Designing a minibinder against shikimate kinase

The target was shikimate kinase from Thermodesulfobacteriota.

Target sequence: MDKVLLIGFRAVGKTTVGRLLSRALNWDFIDTDQEVQNISGKTIKEIVETEGWETFRRIEKEVLVRLVDRKKIVIALGGGGILHQQEIKALKSKALVVWLKASPETIIERMLKDEKTLKERPKLTSEDLTSEVLQVLKLREPLYREFADLSIDTEQKSPKEILDLILKQLKNQNMVGEII

Starting binder sequence: QKLSFEMKKFLAEIFIEKHGPNATEEDFLKFLRKLFPNISEEDRKEALKIFRKLYKSYFGSSSSSQ

Structure prediction before any mutation:
């Protein structure tokens, strides 16, 4: 194995952990949503507005196909990327797949924190949005569980602690060349 | 107040994935209004455009707008 694939729901910390891990390994880092934008020369918003979601999904699939033969790379998988099951299977054969998990409440809190211009927080109890997120997590869980080699609950763990768990797994599998 | 594109995309994705083909524009708008009672008309319209396109991508047709 010569790459790491970070999977999980949005706002679980894939990009933060991915950047730390790539730095520690001296590997490249790619966020697949960013790579879609780089390849197209457009933002995801622009792609969707002018060409549609099917074009975004097609480019997203192309990004995954191009990554199969890349070596020494950490990949943060964009939100819906797990749904490209054939492409994820191809990546899995050459990667350590790490599932980062967080509670629905933590996911929602992080997403709302990122909305810096939001004048008013949701007034509804966490029940409505929490229920929606929980149900979607339950629908996605079989896919994450199928593809993951390692799952990490990110609750109450620092990014450094999560990094150390991933590095330990890589060393145990003799998949990483000497970095230090 | 203004919602990011990423938040509008997330809310549409969550709603469509939970409700499947039975997801409607009316129920999605109710969901948005419950979460953001002071949501701007611009954000509502943009979120609805995202919802329609995403629904079409998932199910190959426009969402019911009954």
């Amino acid at each position: 194995m010569d790459k790491v694939l970070l999977i999980g729901f949005r706002a679980v910390g894939k990009t933060t952990v991915g950047r730390l891990l790539s730095r520690a390994l001296n590997w490249d880092f790619i966020d697949t949503d960013q790579e879609v934008q780089n390849i197209s020369g457009k933002t995801i918003k622009e792609i969707v507005e002018t060409e549609g979601w099917e074009t975004f999904r097609r480019i997203e699939k192309e990004v995954l196909v191009r990554l199969v033969d890349r070596k020494k790379i950490v990949i943060a998988l964009g939100g819906g990327g797990i749904l490209h099951q054939q492409e994820i299977k191809a990546l899995k054969s050459k990667a350590l797949v790490v599932w980062l998990k967080a509670s629905p409440e933590t996911i929602i809190e992080r997403m709302l924190k990122d909305e810096k211009t939001l004048k008013e927080r949701p007034k509804l109890t966490s029940e409505d949005l929490t229920s929606e997120v929980l149900q979607v997590l339950k629908l996605r869980e079989p896919l994450y569980r199928e593809f993951a080699d390692l799952s990490i609950d990110t609750e109450q763990k620092s990014p450094k602690e999560i990094l150390d768990l991933i590095l330990k797994q890589l060393k145990n599998q003799n998949m990483v060349g000497e970095i230090i | 107040q203004k919602l990011s594109f990423e938040m509008k995309k997330f809310l549409a994705e969550i709603f469509i994935e939970k409700h499947g083909p039975n997801a409607t524009e009316e129920d999605f708008l109710k969901f948005l209004r419950k979460l953001f009672p002071n949501i701007s008309e611009e954000d509502r319209k943009e979120a609805l455009k995202i919802f329609r396109k995403l629904y079409k991508s998932y199910f190959g047709s426009s969402s019911s707008s009954q």

Every structure and binding effect described here came from computation, not experiment.

1. Consider glutamate 6 to aspartate with phenylalanine 10 to leucine, both in the binder's first helix. Predicted affinity fell relative to the parent sequence. Glu6 had formed a salt bridge and a backbone hydrogen bond with target Arg10, while Phe10 had packed against target Phe9, Arg10, Met111 and Val133. The candidate could not be placed reliably on the target, leaving its contacts and each edit's share unknown. It was dropped.

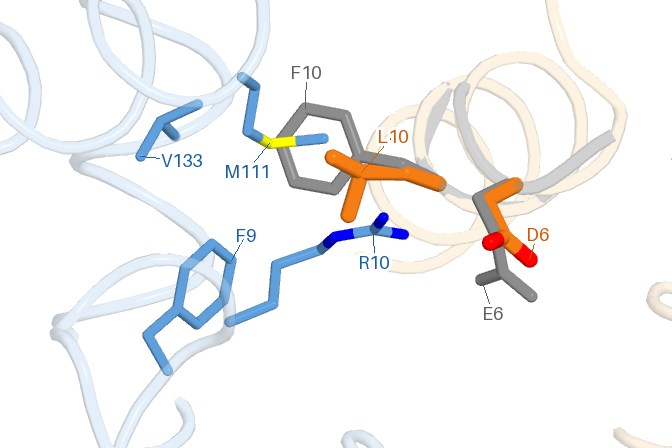
Glutamate 6 to aspartate and phenylalanine 10 to leucine, overlaid on the parent's pose, with old side chains gray, new ones orange, and target Phe9, Arg10, Met111 and Val133 blue. Throughout, dashed lines are the polar contacts of just the one model drawn; some don't hold up in repeat predictions, and the text doesn't count them.

2. Following lysine 2 to serine in the N-terminal loop and leucine 54 to valine in helix 3, predicted binding was essentially unaltered. Ser2 preserved the hydrogen bond to target Thr117, which used the binder's backbone and so needed no particular side chain. Val54, still hydrophobic, rested on target Trp53 as leucine had. The parent sequence stayed.

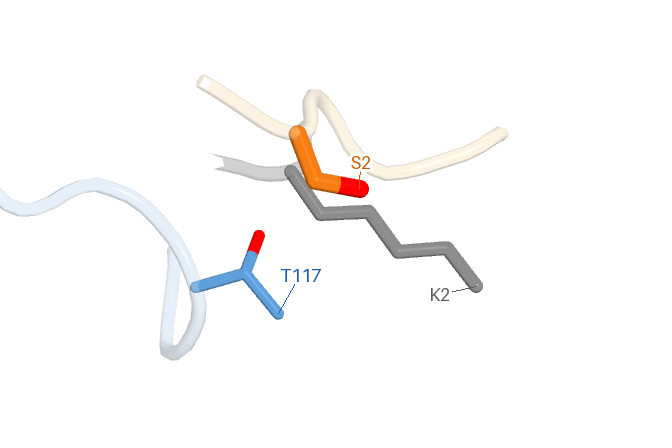
Lysine 2 to serine, with target Thr117.

3. Lysine 34 to valine in helix 2 produced looser predicted binding than the parent sequence. The lysine had only grazed target Lys123 and Asp128, and the candidate had no dependable pose, so contacts did not explain the loss. Possibly the beta-branched valine suited the helix poorly, or a positive charge near Asp128 was missed. The edit was discarded.

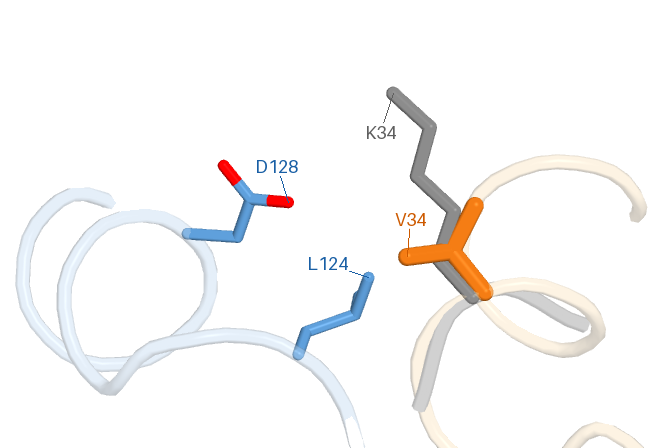
Lysine 34 to valine, overlaid on the parent's pose, with target Leu124 and Asp128.

4. Consider phenylalanine 5 to tryptophan in helix 1. Predicted affinity rose. Both rings packed against target Ile44 and Lys45, but the larger indole probably covered more of the isoleucine and the lysine's hydrocarbon stem. The gain came even though binder Glu46 now lay near the like-charged target Glu49. This candidate became the parent sequence.

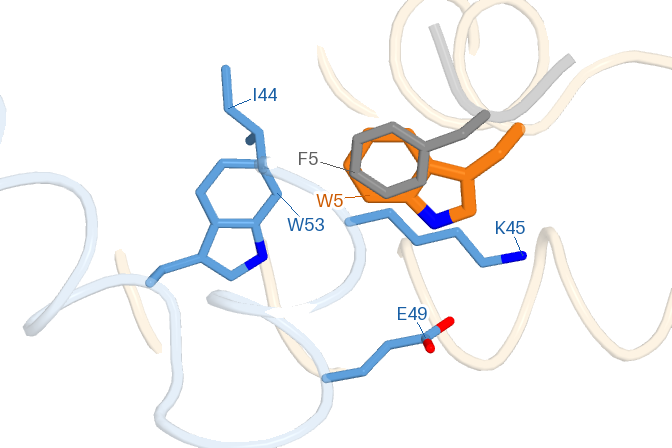
Phenylalanine 5 to tryptophan, with target Ile44, Lys45, Glu49 and Trp53.

5. Following phenylalanine 31 to tyrosine in helix 2 and proline 37 to valine in the next loop, predicted binding was reduced. Phe31 had lain against target Leu129 and Glu132, whereas Tyr31 kept only Glu132. Val37 packed on target Thr125 where proline had brushed Lys123, and binder Phe36 lost target Leu118. Either the added hydroxyl or a loop no longer stiffened by proline could have been responsible. Neither edit was kept.

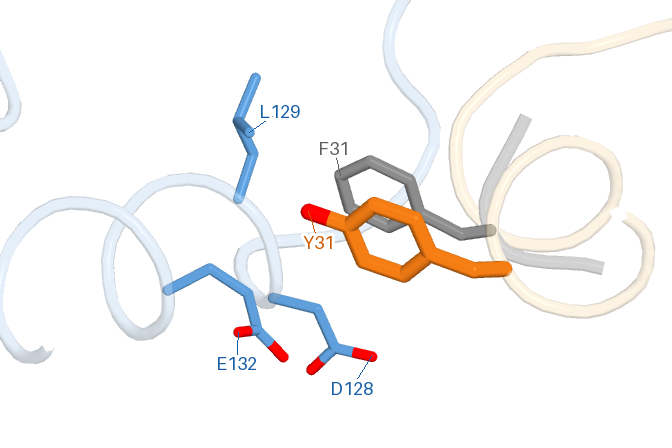
Phenylalanine 31 to tyrosine, with target Asp128, Leu129 and Glu132.

6. Serine 65 to valine in the binder's C-terminal tail gave predicted binding equivalent to that of the parent sequence. Neither residue made lasting contact with the target, so the extra hydrophobic surface apparently had nothing to pack against. The serine stayed.

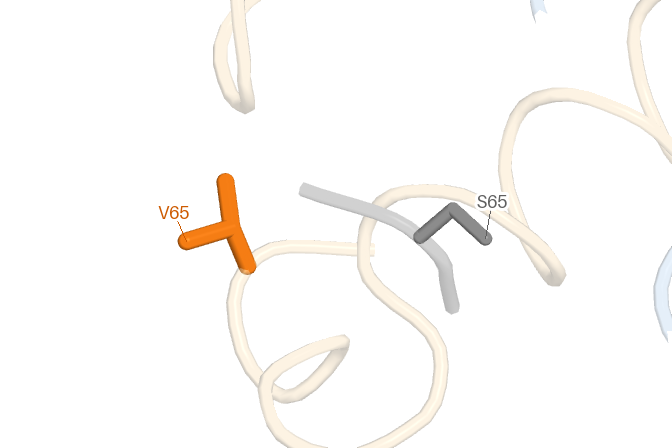
Serine 65 to valine, with the old binder overlaid on the new pose and no target residue near enough to draw.

7. Consider histidine 19 to lysine in helix 1. Predicted affinity was neither raised nor lowered appreciably. His19 had hydrogen-bonded to target Glu132, while the flexible lysine found no stable partner despite its complementary charge. That bond was either dispensable or offset by shifts elsewhere, including a new backbone hydrogen bond from binder Leu35 to target Thr125. The parent sequence was retained.

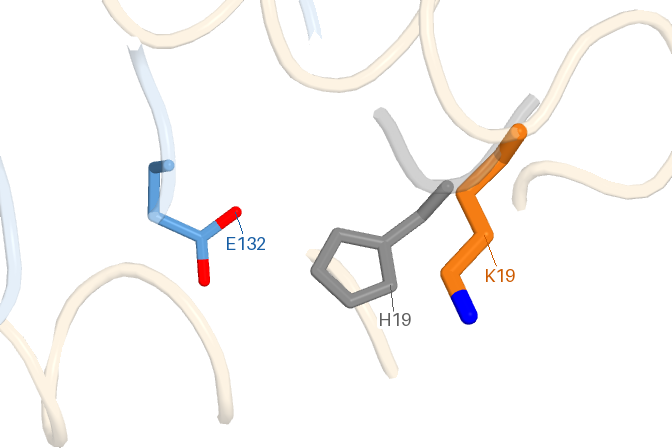
Histidine 19 to lysine, with target Glu132.

8. Following leucine 35 to serine in helix 2, predicted binding was enhanced. Leu35 had packed against target Leu124 and Leu129 and shared a backbone hydrogen bond with Lys123. Ser35 merely skimmed target Pro122, Ser126, Asp128 and Leu129, so its own contacts did not explain the gain. Removing bulk may have let the binder seat better: its Trp5 gained packing on target Val48, Glu17 on Arg140, and Phe36 on Leu112 in place of Leu118. Ser35 joined Trp5 in the parent sequence.

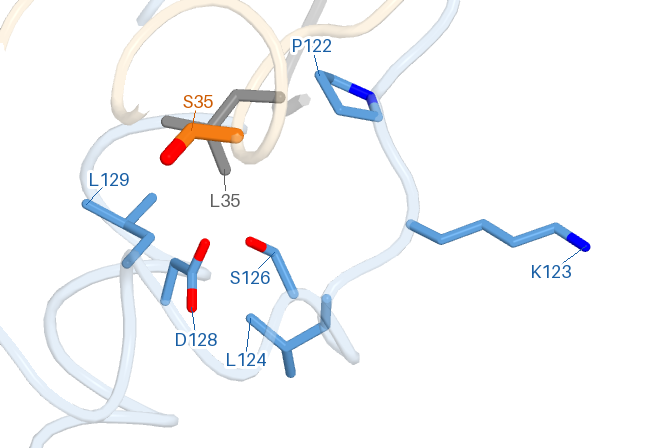
Leucine 35 to serine, with target Pro122, Lys123, Leu124, Ser126, Asp128 and Leu129.

9. Phenylalanine 31 to arginine in helix 2 produced looser predicted binding than the parent sequence. Phe31 had packed against target Asp128, Leu129 and Glu132. Arginine kept the first two and formed a salt bridge with Glu132, but binder Lys18 and His19 lost their own bonds to that glutamate. The new charge seemed to displace existing partners while giving up a nonpolar ring, and it was not carried forward.

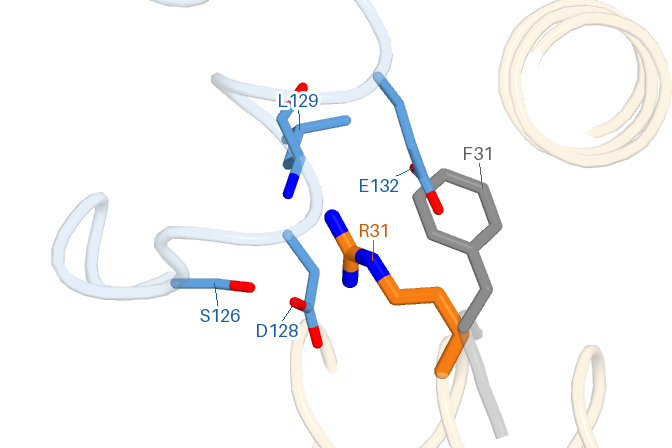
Phenylalanine 31 to arginine, with target Ser126, Asp128, Leu129 and Glu132.

10. Consider lysine 9 to threonine with phenylalanine 10 to methionine, both in helix 1. Predicted affinity was lowered. Thr9 kept the packing on target Trp53 and removed a positive charge near target Arg10. Met10 still reached target Arg10 and Met111 but lost Phe9 and Val133. That thinner hydrophobic contact may have contributed, though the edits were not tested separately. Both were dropped.

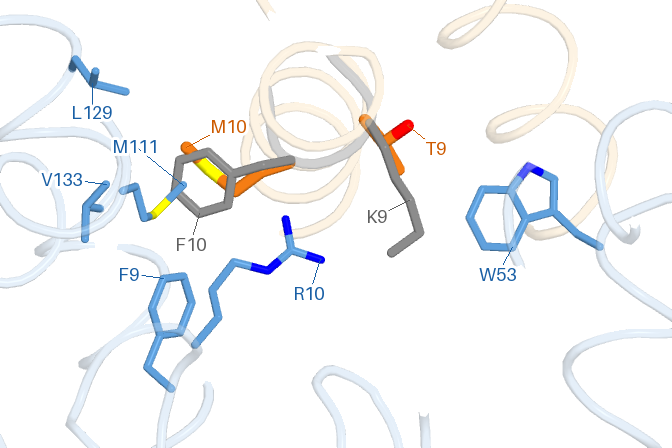
Lysine 9 to threonine and phenylalanine 10 to methionine, with target Phe9, Arg10, Trp53, Met111, Leu129 and Val133.

11. Following phenylalanine 10 to aspartate in helix 1 and tyrosine 58 to tryptophan in helix 3, predicted binding was about the same. Like methionine, Asp10 lost target Phe9 and Val133, but it added a salt bridge to target Arg10, which may have compensated. Trp58 gave up the tyrosine's hydrogen bond to target Arg57 and made no consistent contact. Position 10 therefore did not strictly need a ring, at least in this pairing. The parent sequence stood.

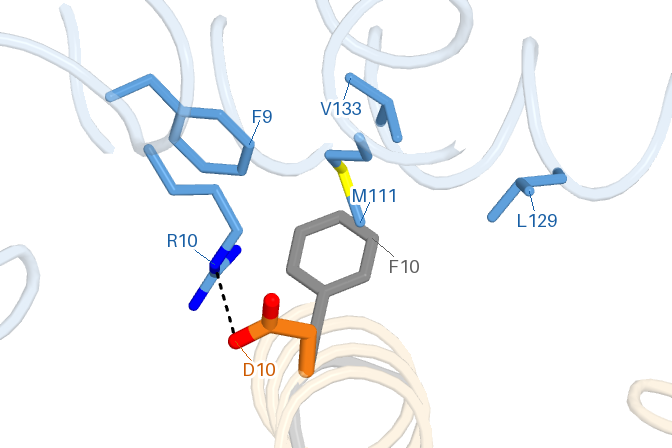
Phenylalanine 10 to aspartate, with target Phe9, Arg10, Met111, Leu129 and Val133.

12. Lysine 9 to serine in helix 1 gave predicted binding on a par with the parent sequence. Serine removed the like-charge approach to target Arg10, but it hardly reached target Trp53, where the lysine had packed. Binder Glu46 also lost a salt bridge to target Lys45. These effects may have cancelled, and the lysine stayed.

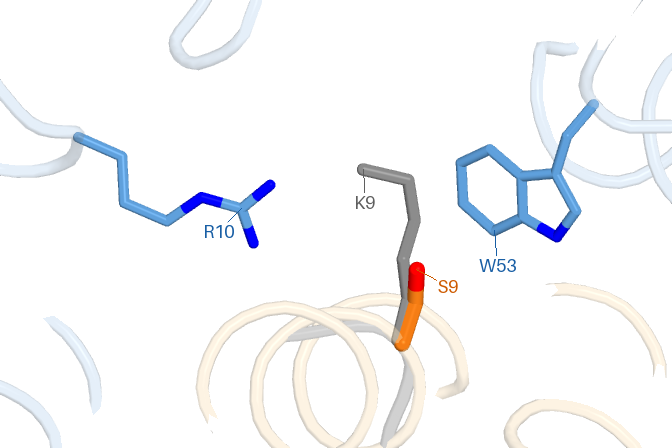
Lysine 9 to serine, with target Arg10 and Trp53.

13. Consider isoleucine 14 to valine in helix 1 with leucine 54 to lysine in helix 3. Predicted affinity dropped sharply. Val14 kept target Val136 and added Glu132, and Lys54 still packed on target Trp53, although binder Glu17 lost its packing on Arg140. Such modest shifts did not account for so large a loss. Since valine had been tolerated at position 54, a charge there was one suspect, and the smaller side chain at 14 was another. Both edits were discarded.

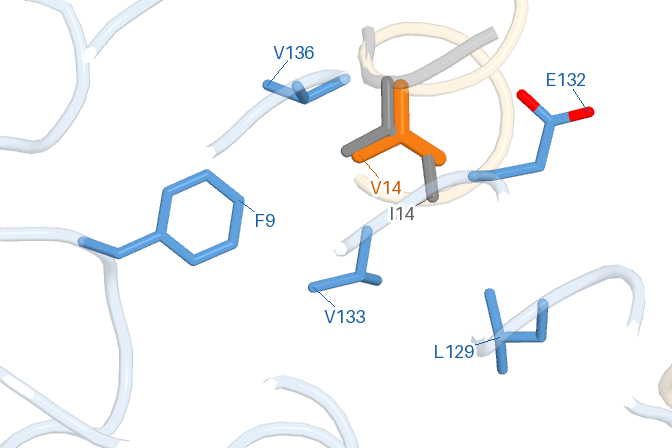
Isoleucine 14 to valine, with target Phe9, Leu129, Glu132, Val133 and Val136.

14. Following lysine 18 to histidine in helix 1 and leucine 29 to glutamate in helix 2, predicted binding was enhanced. His18 replaced the lysine's salt bridge to target Glu132 with a hydrogen bond and still packed on Gln135. Binder Phe15 gained contact with Glu132, while Lys34 lost a salt bridge to target Asp128. Position 29 had no persistent target contact with either residue. The compact histidine may have fitted better, but Glu29 could have acted through the binder's fold. Both entered the parent sequence.

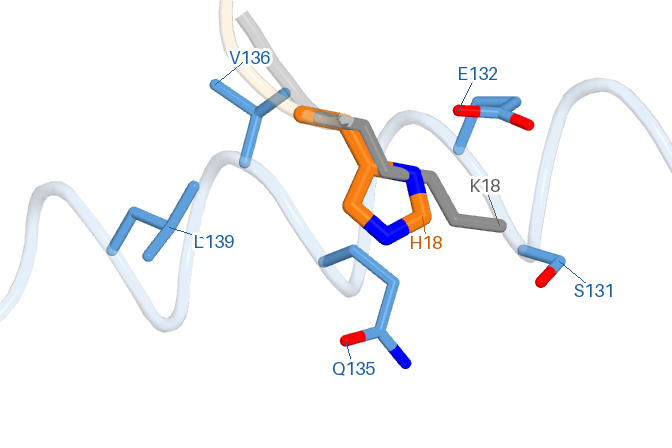
Lysine 18 to histidine, with target Ser131, Glu132, Gln135, Val136 and Leu139.

15. Lysine 34 to arginine in helix 2 with serine 57 to alanine in helix 3 produced equivalent predicted binding. Arg34, also long and positive, lay against target Asp128 as lysine had. Ala57 kept the packing on target Trp53 but lost the serine's hydrogen bond to Glu54, apparently at little cost. Neither edit was adopted.

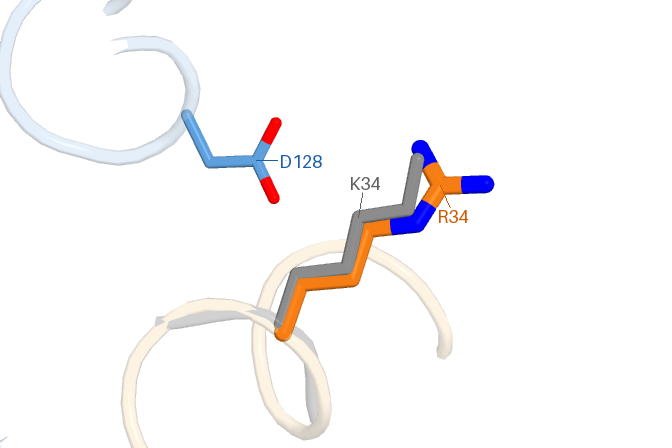
Lysine 34 to arginine, with target Asp128.

The best design was candidate 14, carrying phenylalanine 5 to tryptophan, lysine 18 to histidine, leucine 29 to glutamate and leucine 35 to serine. It was predicted to bind far better than the starting binder, with a confidently modelled interface.

Final binder sequence: QKLSWEMKKFLAEIFIEHHGPNATEEDFEKFLRKSFPNISEEDRKEALKIFRKLYKSYFGSSSSSQ

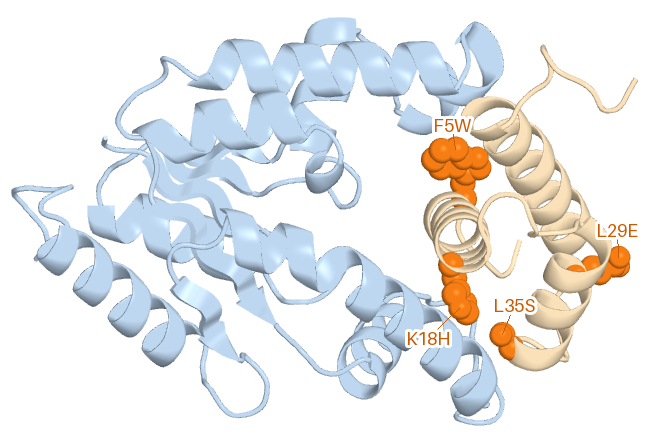
The whole final complex, with the target pale blue, the binder pale orange, and side chains that differ from the start as orange spheres.

For this target, the predictions favored an interface carried mainly by the binder's first helix. That meant a large aromatic at position 5 against target Ile44, Lys45 and Val48, and phenylalanine at 10 against target Phe9, Arg10, Met111 and Val133, with aspartate a possible alternative. Binder Ile14 packed on target Val136, Glu17 paired with target Arg140, and histidines at 18 and 19 hydrogen-bonded to target Glu132, though His19 was replaceable.

In helix 2, the predictions favored phenylalanine at 31 over target Leu129, a long basic residue at 34 beside target Asp128, and a small serine at 35. Glutamate at 29 helped or was tolerated alongside His18. In helix 3, a hydrophobic residue at 54 appeared to suit target Trp53. Binder positions 2, 9, 57 and 65 accepted some change.

The clearest single edits to avoid were arginine at 31 and valine at 34. The predictions also disfavored Asp6 with Leu10, Thr9 with Met10, Tyr31 with Val37 and, most strongly, Val14 with Lys54, without showing which member of each pair was responsible.